The target is an S1 motif domain-containing protein from Actinomycetes: MSWTEFENTHTVGDIIEGVVAGTVPFGSWVEYLGVTGLVYQRQLPVGTTVSVRITNIDQDRQRFSLQEL

The starting antibody Fv, with its heavy and light chains each numbered sequentially: VH: QVQLVQSGAEVKKPGASVKVSCRASGYTVTEGLVSWVRQAPGQGLEWMGWIDPAVRIIDYSQKLQGRVTMTTDTSTNTVYMELRTLQSDDTAVYYCAREVVVKNRDGTTYIKIVWGQGTTVTVSS VL: DVVMTQSPLSLPVTLGQPASISCRSSQSFVYNDGNTNLNWFQQGPGQSPRRLIYKVSNRASGVPDRFSGSGSGTDFTLKISRVEAEDVGVYYCMQQDEWDMTFGGGTKVEIK

Here is the predicted structure of the unmutated complex.
Amino acid sequence: MSWTEFENTHTVGDIIEGVVAGTVPFGSWVEYLGVTGLVYQRQLPVGTTVSVRITNIDQDRQRFSLQEL
Amino acid sequence: QVQLVQSGAEVKKPGASVKVSCRASGYTVTEGLVSWVRQAPGQGLEWMGWIDPAVRIIDYSQKLQGRVTMTTDTSTNTVYMELRTLQSDDTAVYYCAREVVVKNRDGTTYIKIVWGQGTTVTVSS
Amino acid sequence: DVVMTQSPLSLPVTLGQPASISCRSSQSFVYNDGNTNLNWFQQGPGQSPRRLIYKVSNRASGVPDRFSGSGSGTDFTLKISRVEAEDVGVYYCMQQDEWDMTFGGGTKVEIK
């Protein structure tokens, strides 16, 4: 999925299911259909599938943030 | 042992560019976020940006957006920071730092950071 | 933009006495778990910075228990219960929002 497709088909509040791709000190990367979002300040187990809510879409940075349900 | 070794000191003229290397050893460079921080003489720390090579995500400070580029060369296990259109107030020590989240056996986590030794960049006419 | 303000800018202390450094953020950024990603760094003379505290109150690996962090919202404090000679240097607070890191201006701790 391209960023343009993601941006056009998703909005804040949507629930998606993704896979934890890695962790950084400020959260966890979640891969969703070829785009990557940040679950802020949660160190989630890498390789696990998580259900998350989109909390912000930053069009200028082409990034989105997530909250674990 | 995780170690970050930076390239040597540089002297540049205004308008030039500088590319500082940060070579990782003891881990594969795609296994962590690398941050870049600079410190002008007698001044505090200034965040420049970070790169996470594993997910190919980069963020630059708003102040430096458009003048800074961070890249990874996995064949040499190295992260680069290039700062363009240098001015005298870009004179600083430039640091790379690797931050890694470490999981304890009980499932709790902590943050471990390793700094490069710093690279002095002097911009003078 | 987030602005981090530290006080005091200079803190002369007597060996063995406590020290306290204040950090104020212009914006609060609360995480899912209710905590702020507020960090404290120490930089000794001629040295690279090192992290002391992350997520307000958690000591980094190898940091002595005489260092403690506290605070919430926009107001945070680093305390050194008994200052030792090796504690001299500049201390920085840093707030990580989702994408950006912002350092405070620093507090120089010196033995008087």

All structures here are models, and whether a substitution strengthens, weakens or maintains binding is computed, not measured.

What does I to F at position 111 of the heavy chain do?

Result: The variant scores level with the starting design, which remains the incumbent. In CDR-H3, I111 rests against target P25. The larger ring keeps that contact and reaches target Q43, with no predicted benefit.

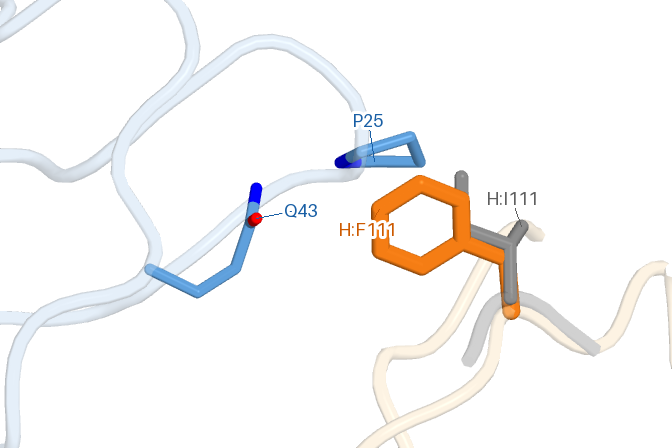
Heavy I to F at position 111 beside target P25 and Q43, with the old side chain gray, the new one orange and the target's residues blue. Only one of the repeated predictions is pictured each time, with dashes for its possible hydrogen bonds; some don't hold up in repeat predictions, and the text doesn't count them.

How does heavy T to N at position 109 compare?

Result: It ties, and the incumbent stays. Either small polar side chain only grazes target Q43 from CDR-H3. Light N35 adds a backbone hydrogen bond to Q41 of the target, to little apparent effect.

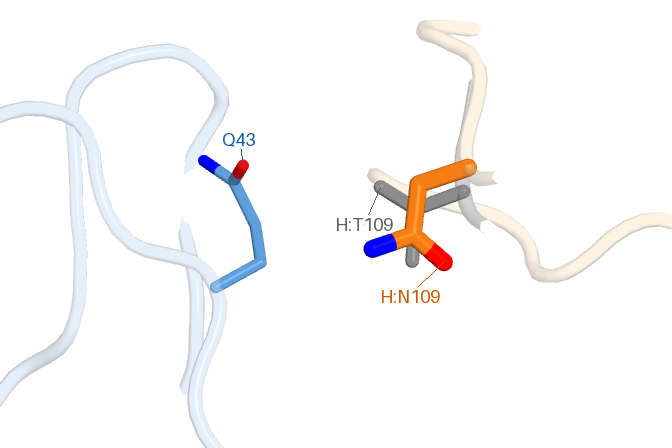
Heavy T to N at position 109, near target Q43.

What follows from M to H at position 101 of the light chain?

Result: A predicted gain makes this the incumbent. In CDR-L3, M101 has no lasting contact with the target, whereas histidine lies against target F26. Light N37 now also packs on F26 and hydrogen-bonds to its backbone. Better enclosure of this aromatic ring may outweigh losses elsewhere, including two light-chain contacts with target Y40.

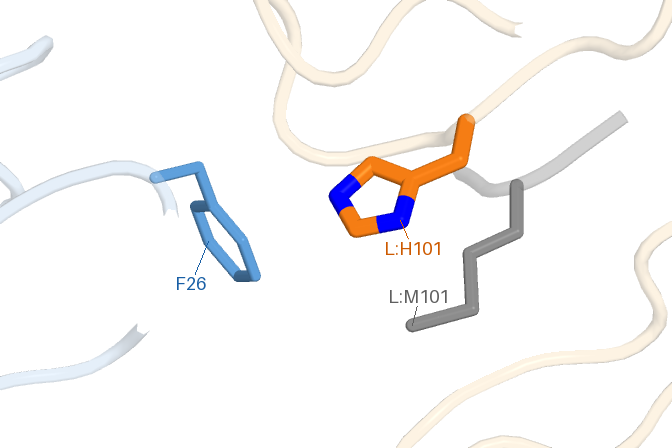
Light M to H at position 101, with target F26.

The next round pairs heavy W to F at position 50 with light D to Y at position 100. How does it fare?

Result: The pair scores about the same and is set aside. Phenylalanine in CDR-H2 covers target F26 and W29, as tryptophan does. In CDR-L3, tyrosine trades salt bridges with target R61 and R63 for packing and a hydrogen bond with R61. Both sites may be tolerant, or the effects may cancel.

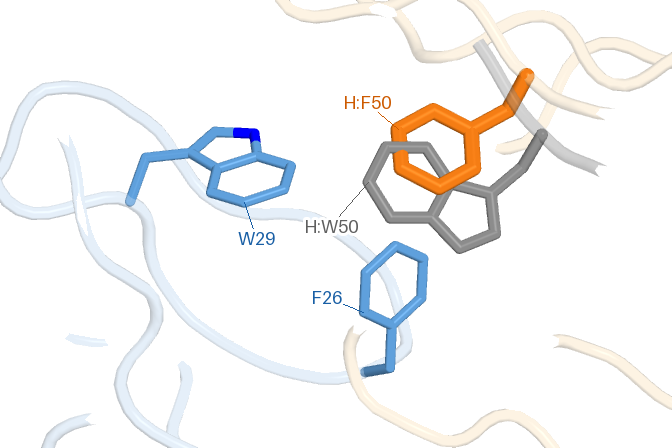
Heavy W to F at position 50, with target F26 and W29.

What about two heavy substitutions, L to R at position 33 and V to Y at position 100?

Result: The variant scores far below the incumbent, and no reliable binding arrangement emerges. In the incumbent, L33 of CDR-H1 packs against target V24 and F26, while heavy V100 skims target P25. A charge or a bulky ring could disrupt this nonpolar patch, but the blame cannot be divided.

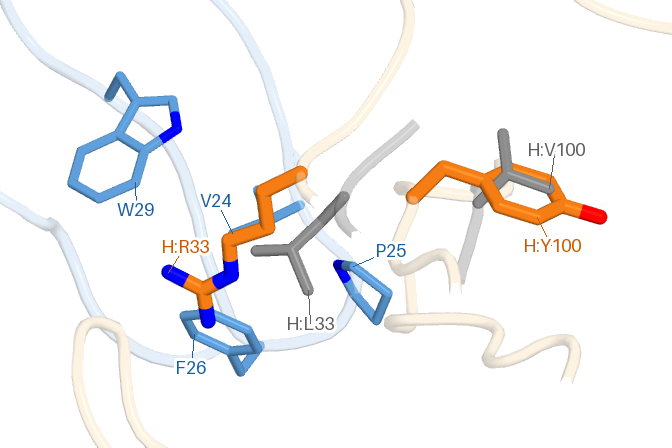
Heavy L to R at position 33 and V to Y at position 100, laid onto the earlier design's pose by target V24, P25, F26 and W29.

What happens with heavy D to L at position 59?

Result: Predicted binding is essentially unchanged, and aspartate stays. From CDR-H2, D59 forms salt bridges with target R61 and R63, while leucine merely brushes R63. Light D100 pairs with the same arginines, which may make the heavy-chain charge dispensable.

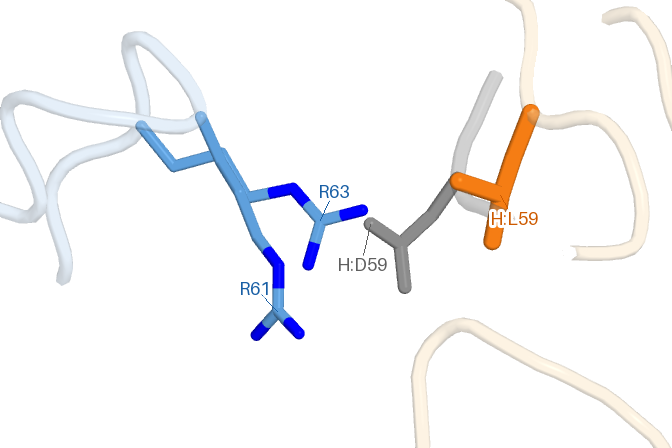
Heavy D to L at position 59, with target R61 and R63.

Where does heavy E to G at position 99, with light T to S at position 36, leave the design?

Result: It suffers a large predicted loss. Glycine gives up the packing of heavy E99 on target P25, and nearby heavy V101 loses its hold on target V24, P25 and Q43. Light 36 only grazes target Q41 either way. A loosened CDR-H3 is the likelier cause, though neither substitution is tested alone.

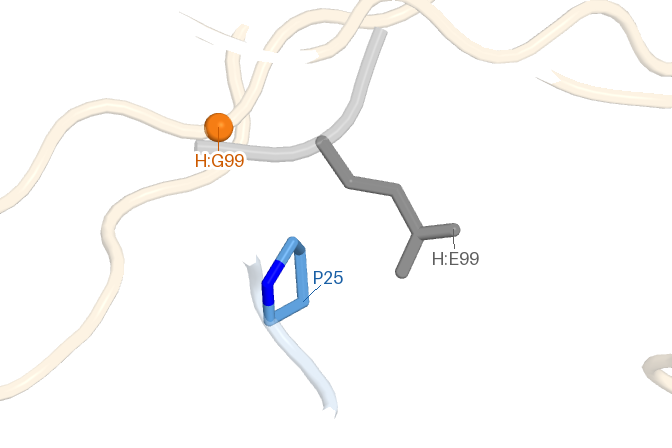
Heavy E to G at position 99, near target P25.

How does heavy L to N at position 33 perform?

Result: It scores below the incumbent. Leucine packs on target V24 and F26, but asparagine hardly reaches V24, and heavy V101 also slips off target V24 and P25. A shorter, polar side chain seems a poor match for this hydrophobic surface.

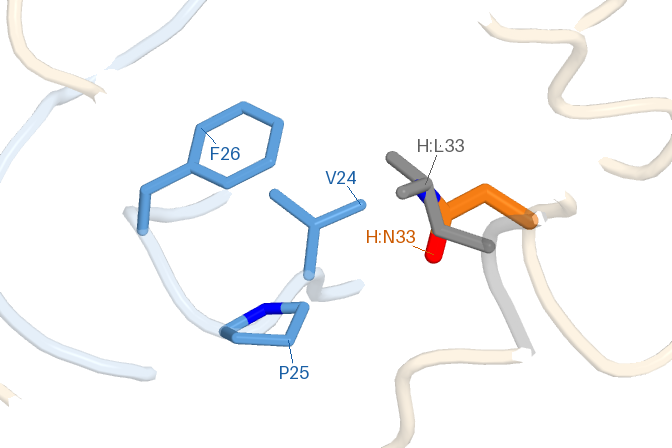
Heavy L to N at position 33, with target V24, P25 and F26.

What is the effect of light N to L at position 37?

Result: This variant scores above the incumbent and replaces it. The CDR-L1 residue loses its hydrogen bond to the backbone of target F26 but still packs on that residue. Light N32 and K55 also lose hydrogen bonds to the target. The gain plausibly comes from giving the F26 ring a nonpolar neighbor that is easier to bury.

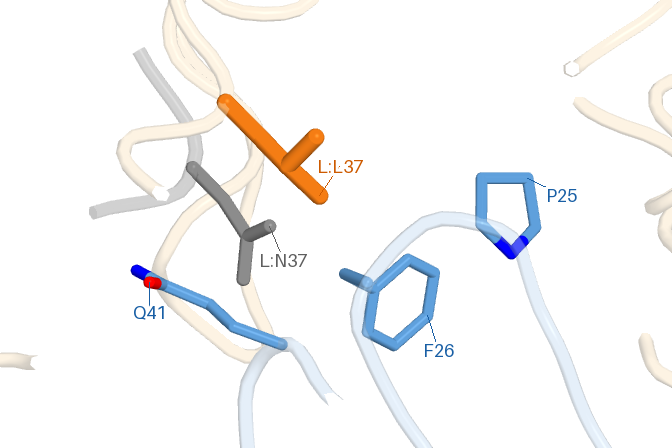
Light N to L at position 37, with target P25, F26 and Q41.

And heavy L to M at position 33?

Result: The predicted loss is large. Methionine keeps the contacts with target V24 and F26 and adds P25, so local contacts do not explain it. Farther off, light W99 loses its hydrogen bond to target S65, and light D100 its salt bridge to target R63. Leucine's branched shape may help seat the whole interface.

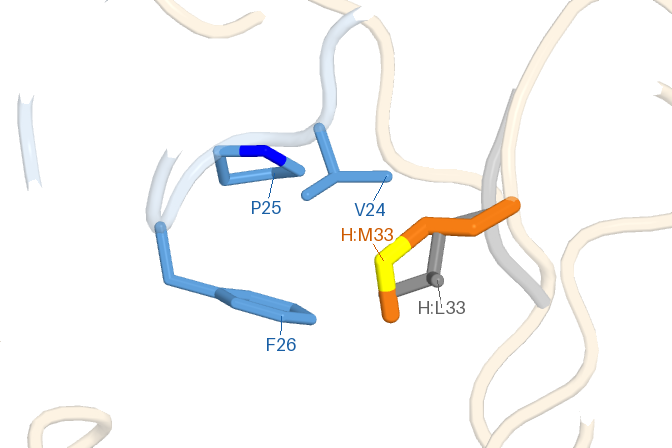
Heavy L to M at position 33, with target V24, P25 and F26.

This round combines heavy E to W at position 99 and light N to L at position 35. What comes of it?

Result: Together they score below the incumbent. Tryptophan still packs on target P25, and light 35 in CDR-L1 keeps its hydrogen bond to target Q41, which uses the backbone. The contacts offer no clear explanation, and either side chain could be responsible.

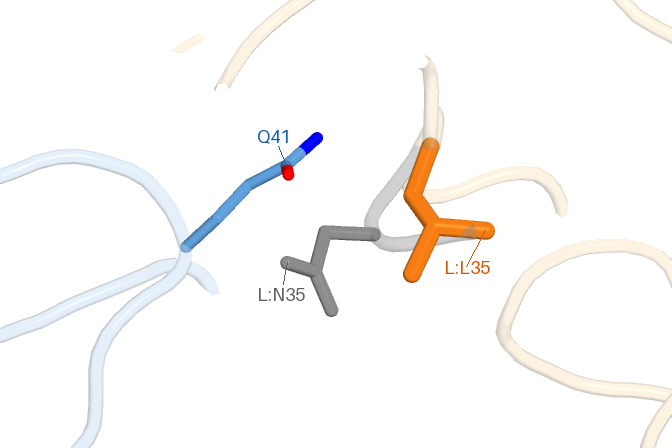
Light N to L at position 35, with target Q41.

What does light W to Y at position 99 do?

Result: It brings a predicted loss. This CDR-L3 tryptophan packs on target W29, L38 and R63 and hydrogen-bonds to S65. Tyrosine keeps R63 but otherwise turns to target D58 and R61, and light D100 loses its salt bridge with R63. The broader indole appears better able to span the hydrophobic residues while donating a hydrogen bond.

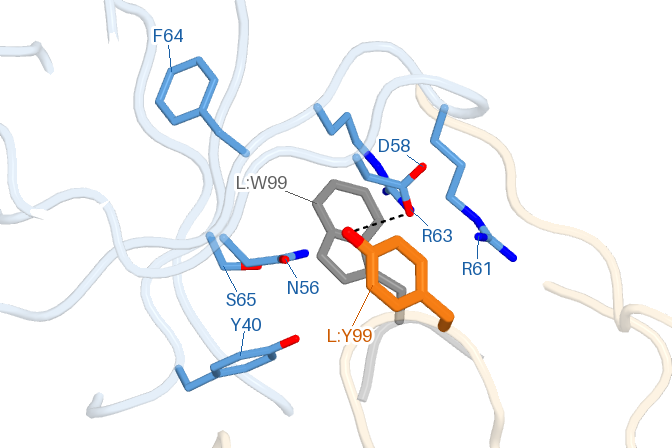
Light W to Y at position 99, among target Y40, N56, D58, R61, R63, F64 and S65.

How do light N to R at position 35 and light D to P at position 100 fare together?

Result: They score far below the incumbent, with no dependable model of the complex. In the incumbent, light N35 bonds through its backbone to target Q41, and light D100 pairs with target R61 and R63. Losing that charge is tolerated in the earlier tyrosine variant, so other suspects are proline distorting CDR-L3 or the new arginine repelling target R42.

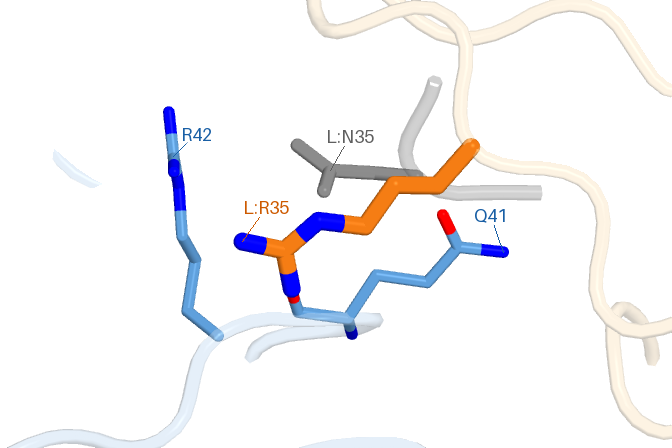
Light N to R at position 35, with target Q41 and R42.

What about heavy V to H at position 55 alongside light D to F at position 97?

Result: The outcome is a draw, so neither is kept. Histidine in CDR-H2 retains valine's packing on target A21 and W29 and adds a hydrogen bond to the A21 backbone. Light 97, in CDR-L3, makes no persistent target contact before or after.

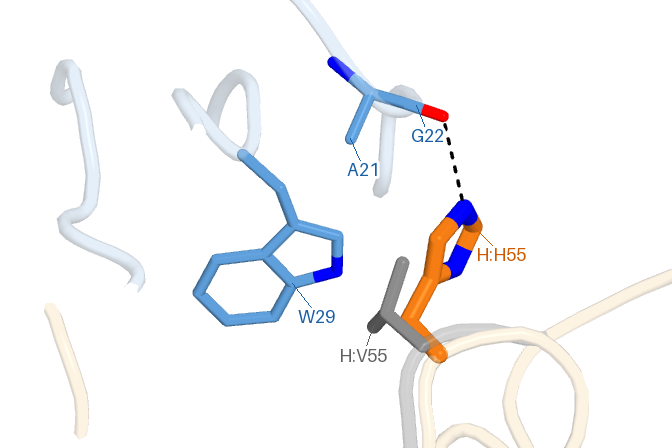
Heavy V to H at position 55, with target A21, G22 and W29.

What if light D to F at position 97 comes with heavy E to D at position 99?

Result: The pair gives a predicted gain, and both substitutions carry forward. The shorter heavy D99 still packs on target P25. Light F97, L37 and Q96 now make backbone hydrogen bonds to target Q41, while light N35 loses its own, and L37 also reaches P25. This suggests the loops settle differently around Q41, though neither substitution can claim sole credit.

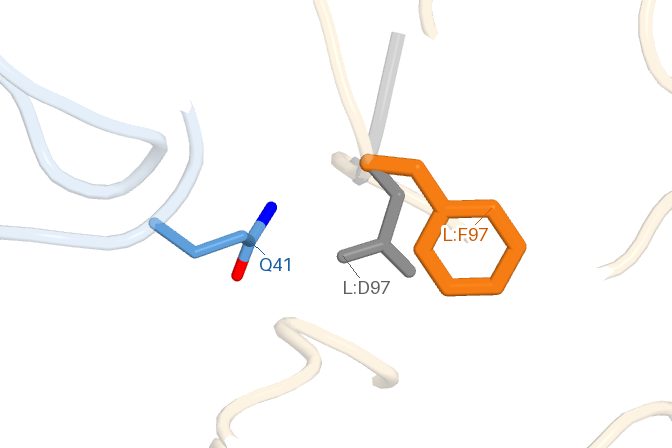
Light D to F at position 97, with target Q41.

How does heavy I to L at position 111 do with light E to G at position 98?

Result: It scores above the incumbent and takes over. Leucine preserves the packing on target P25. In CDR-L3, E98 leans on target Y40, whereas glycine lightly touches target F26, L38, Y40 and Q41. Removing a charged side chain may let the loop nestle closer, but the leucine could also contribute.

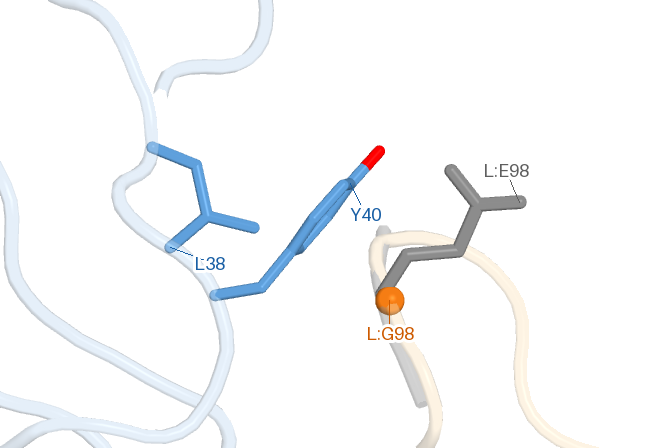
Light E to G at position 98, with target L38 and Y40.

What follows from heavy D to E at position 99 and heavy N to D at position 104?

Result: There is no appreciable predicted change, and the incumbent stands. Either acid at heavy 99 packs on target P25, and heavy 104 stays clear of the target. This hints that shortening heavy 99 is not essential to the earlier gain.

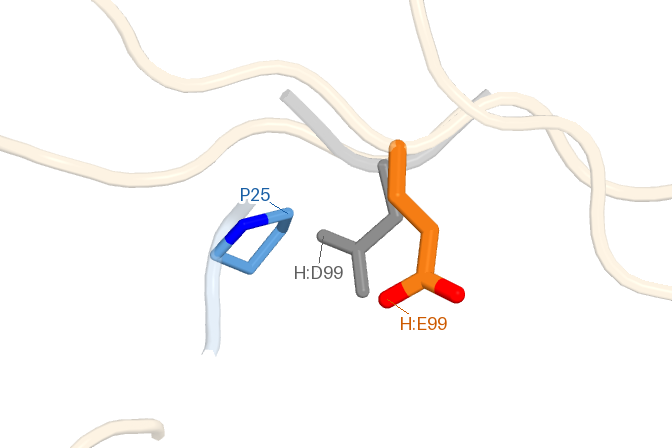
Heavy D to E at position 99, with target P25.

The best design scores far above the start and has a confidently predicted interface. It carries heavy D99 and L111, and light L37, F97, G98 and H101.

Its sequence is: VH: QVQLVQSGAEVKKPGASVKVSCRASGYTVTEGLVSWVRQAPGQGLEWMGWIDPAVRIIDYSQKLQGRVTMTTDTSTNTVYMELRTLQSDDTAVYYCARDVVVKNRDGTTYLKIVWGQGTTVTVSS VL: DVVMTQSPLSLPVTLGQPASISCRSSQSFVYNDGNTLLNWFQQGPGQSPRRLIYKVSNRASGVPDRFSGSGSGTDFTLKISRVEAEDVGVYYCMQQFGWDHTFGGGTKVEIK

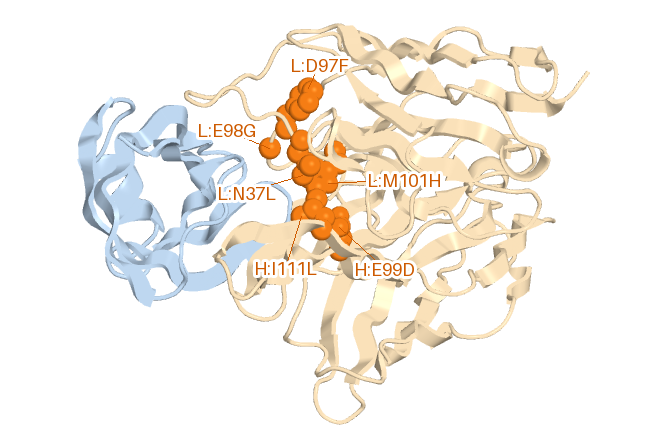
The whole final complex, with the target pale blue, the binder pale orange and side chains that differ from the start as orange spheres.

The predictions favor close, largely nonpolar packing around target V24, P25 and F26. Heavy 33 wants leucine, with asparagine and even methionine scoring below it. Light L37 and H101 each bring a predicted gain beside F26, while heavy D99, V101 and L111 cover P25. Heavy 99 does best with an acidic residue.

Target W29 is covered by heavy W50, V55 and I57 and by light W99, whose indole also reaches target L38, Y40, R63 and S65 and is preferred over tyrosine. Target Q41 takes backbone hydrogen bonds from the light chain, with F97 and G98 favored as parts of paired substitutions. Heavy D59 and light D100 complement target R61 and R63, although either charge appears replaceable.

The combinations to avoid, each with a predicted loss, are heavy R33 with heavy Y100, heavy G99 with light S36, heavy W99 with light L35, and light R35 with light P100. Throughout, fit at the hydrophobic center seems to matter more than extra polar contacts at the edge.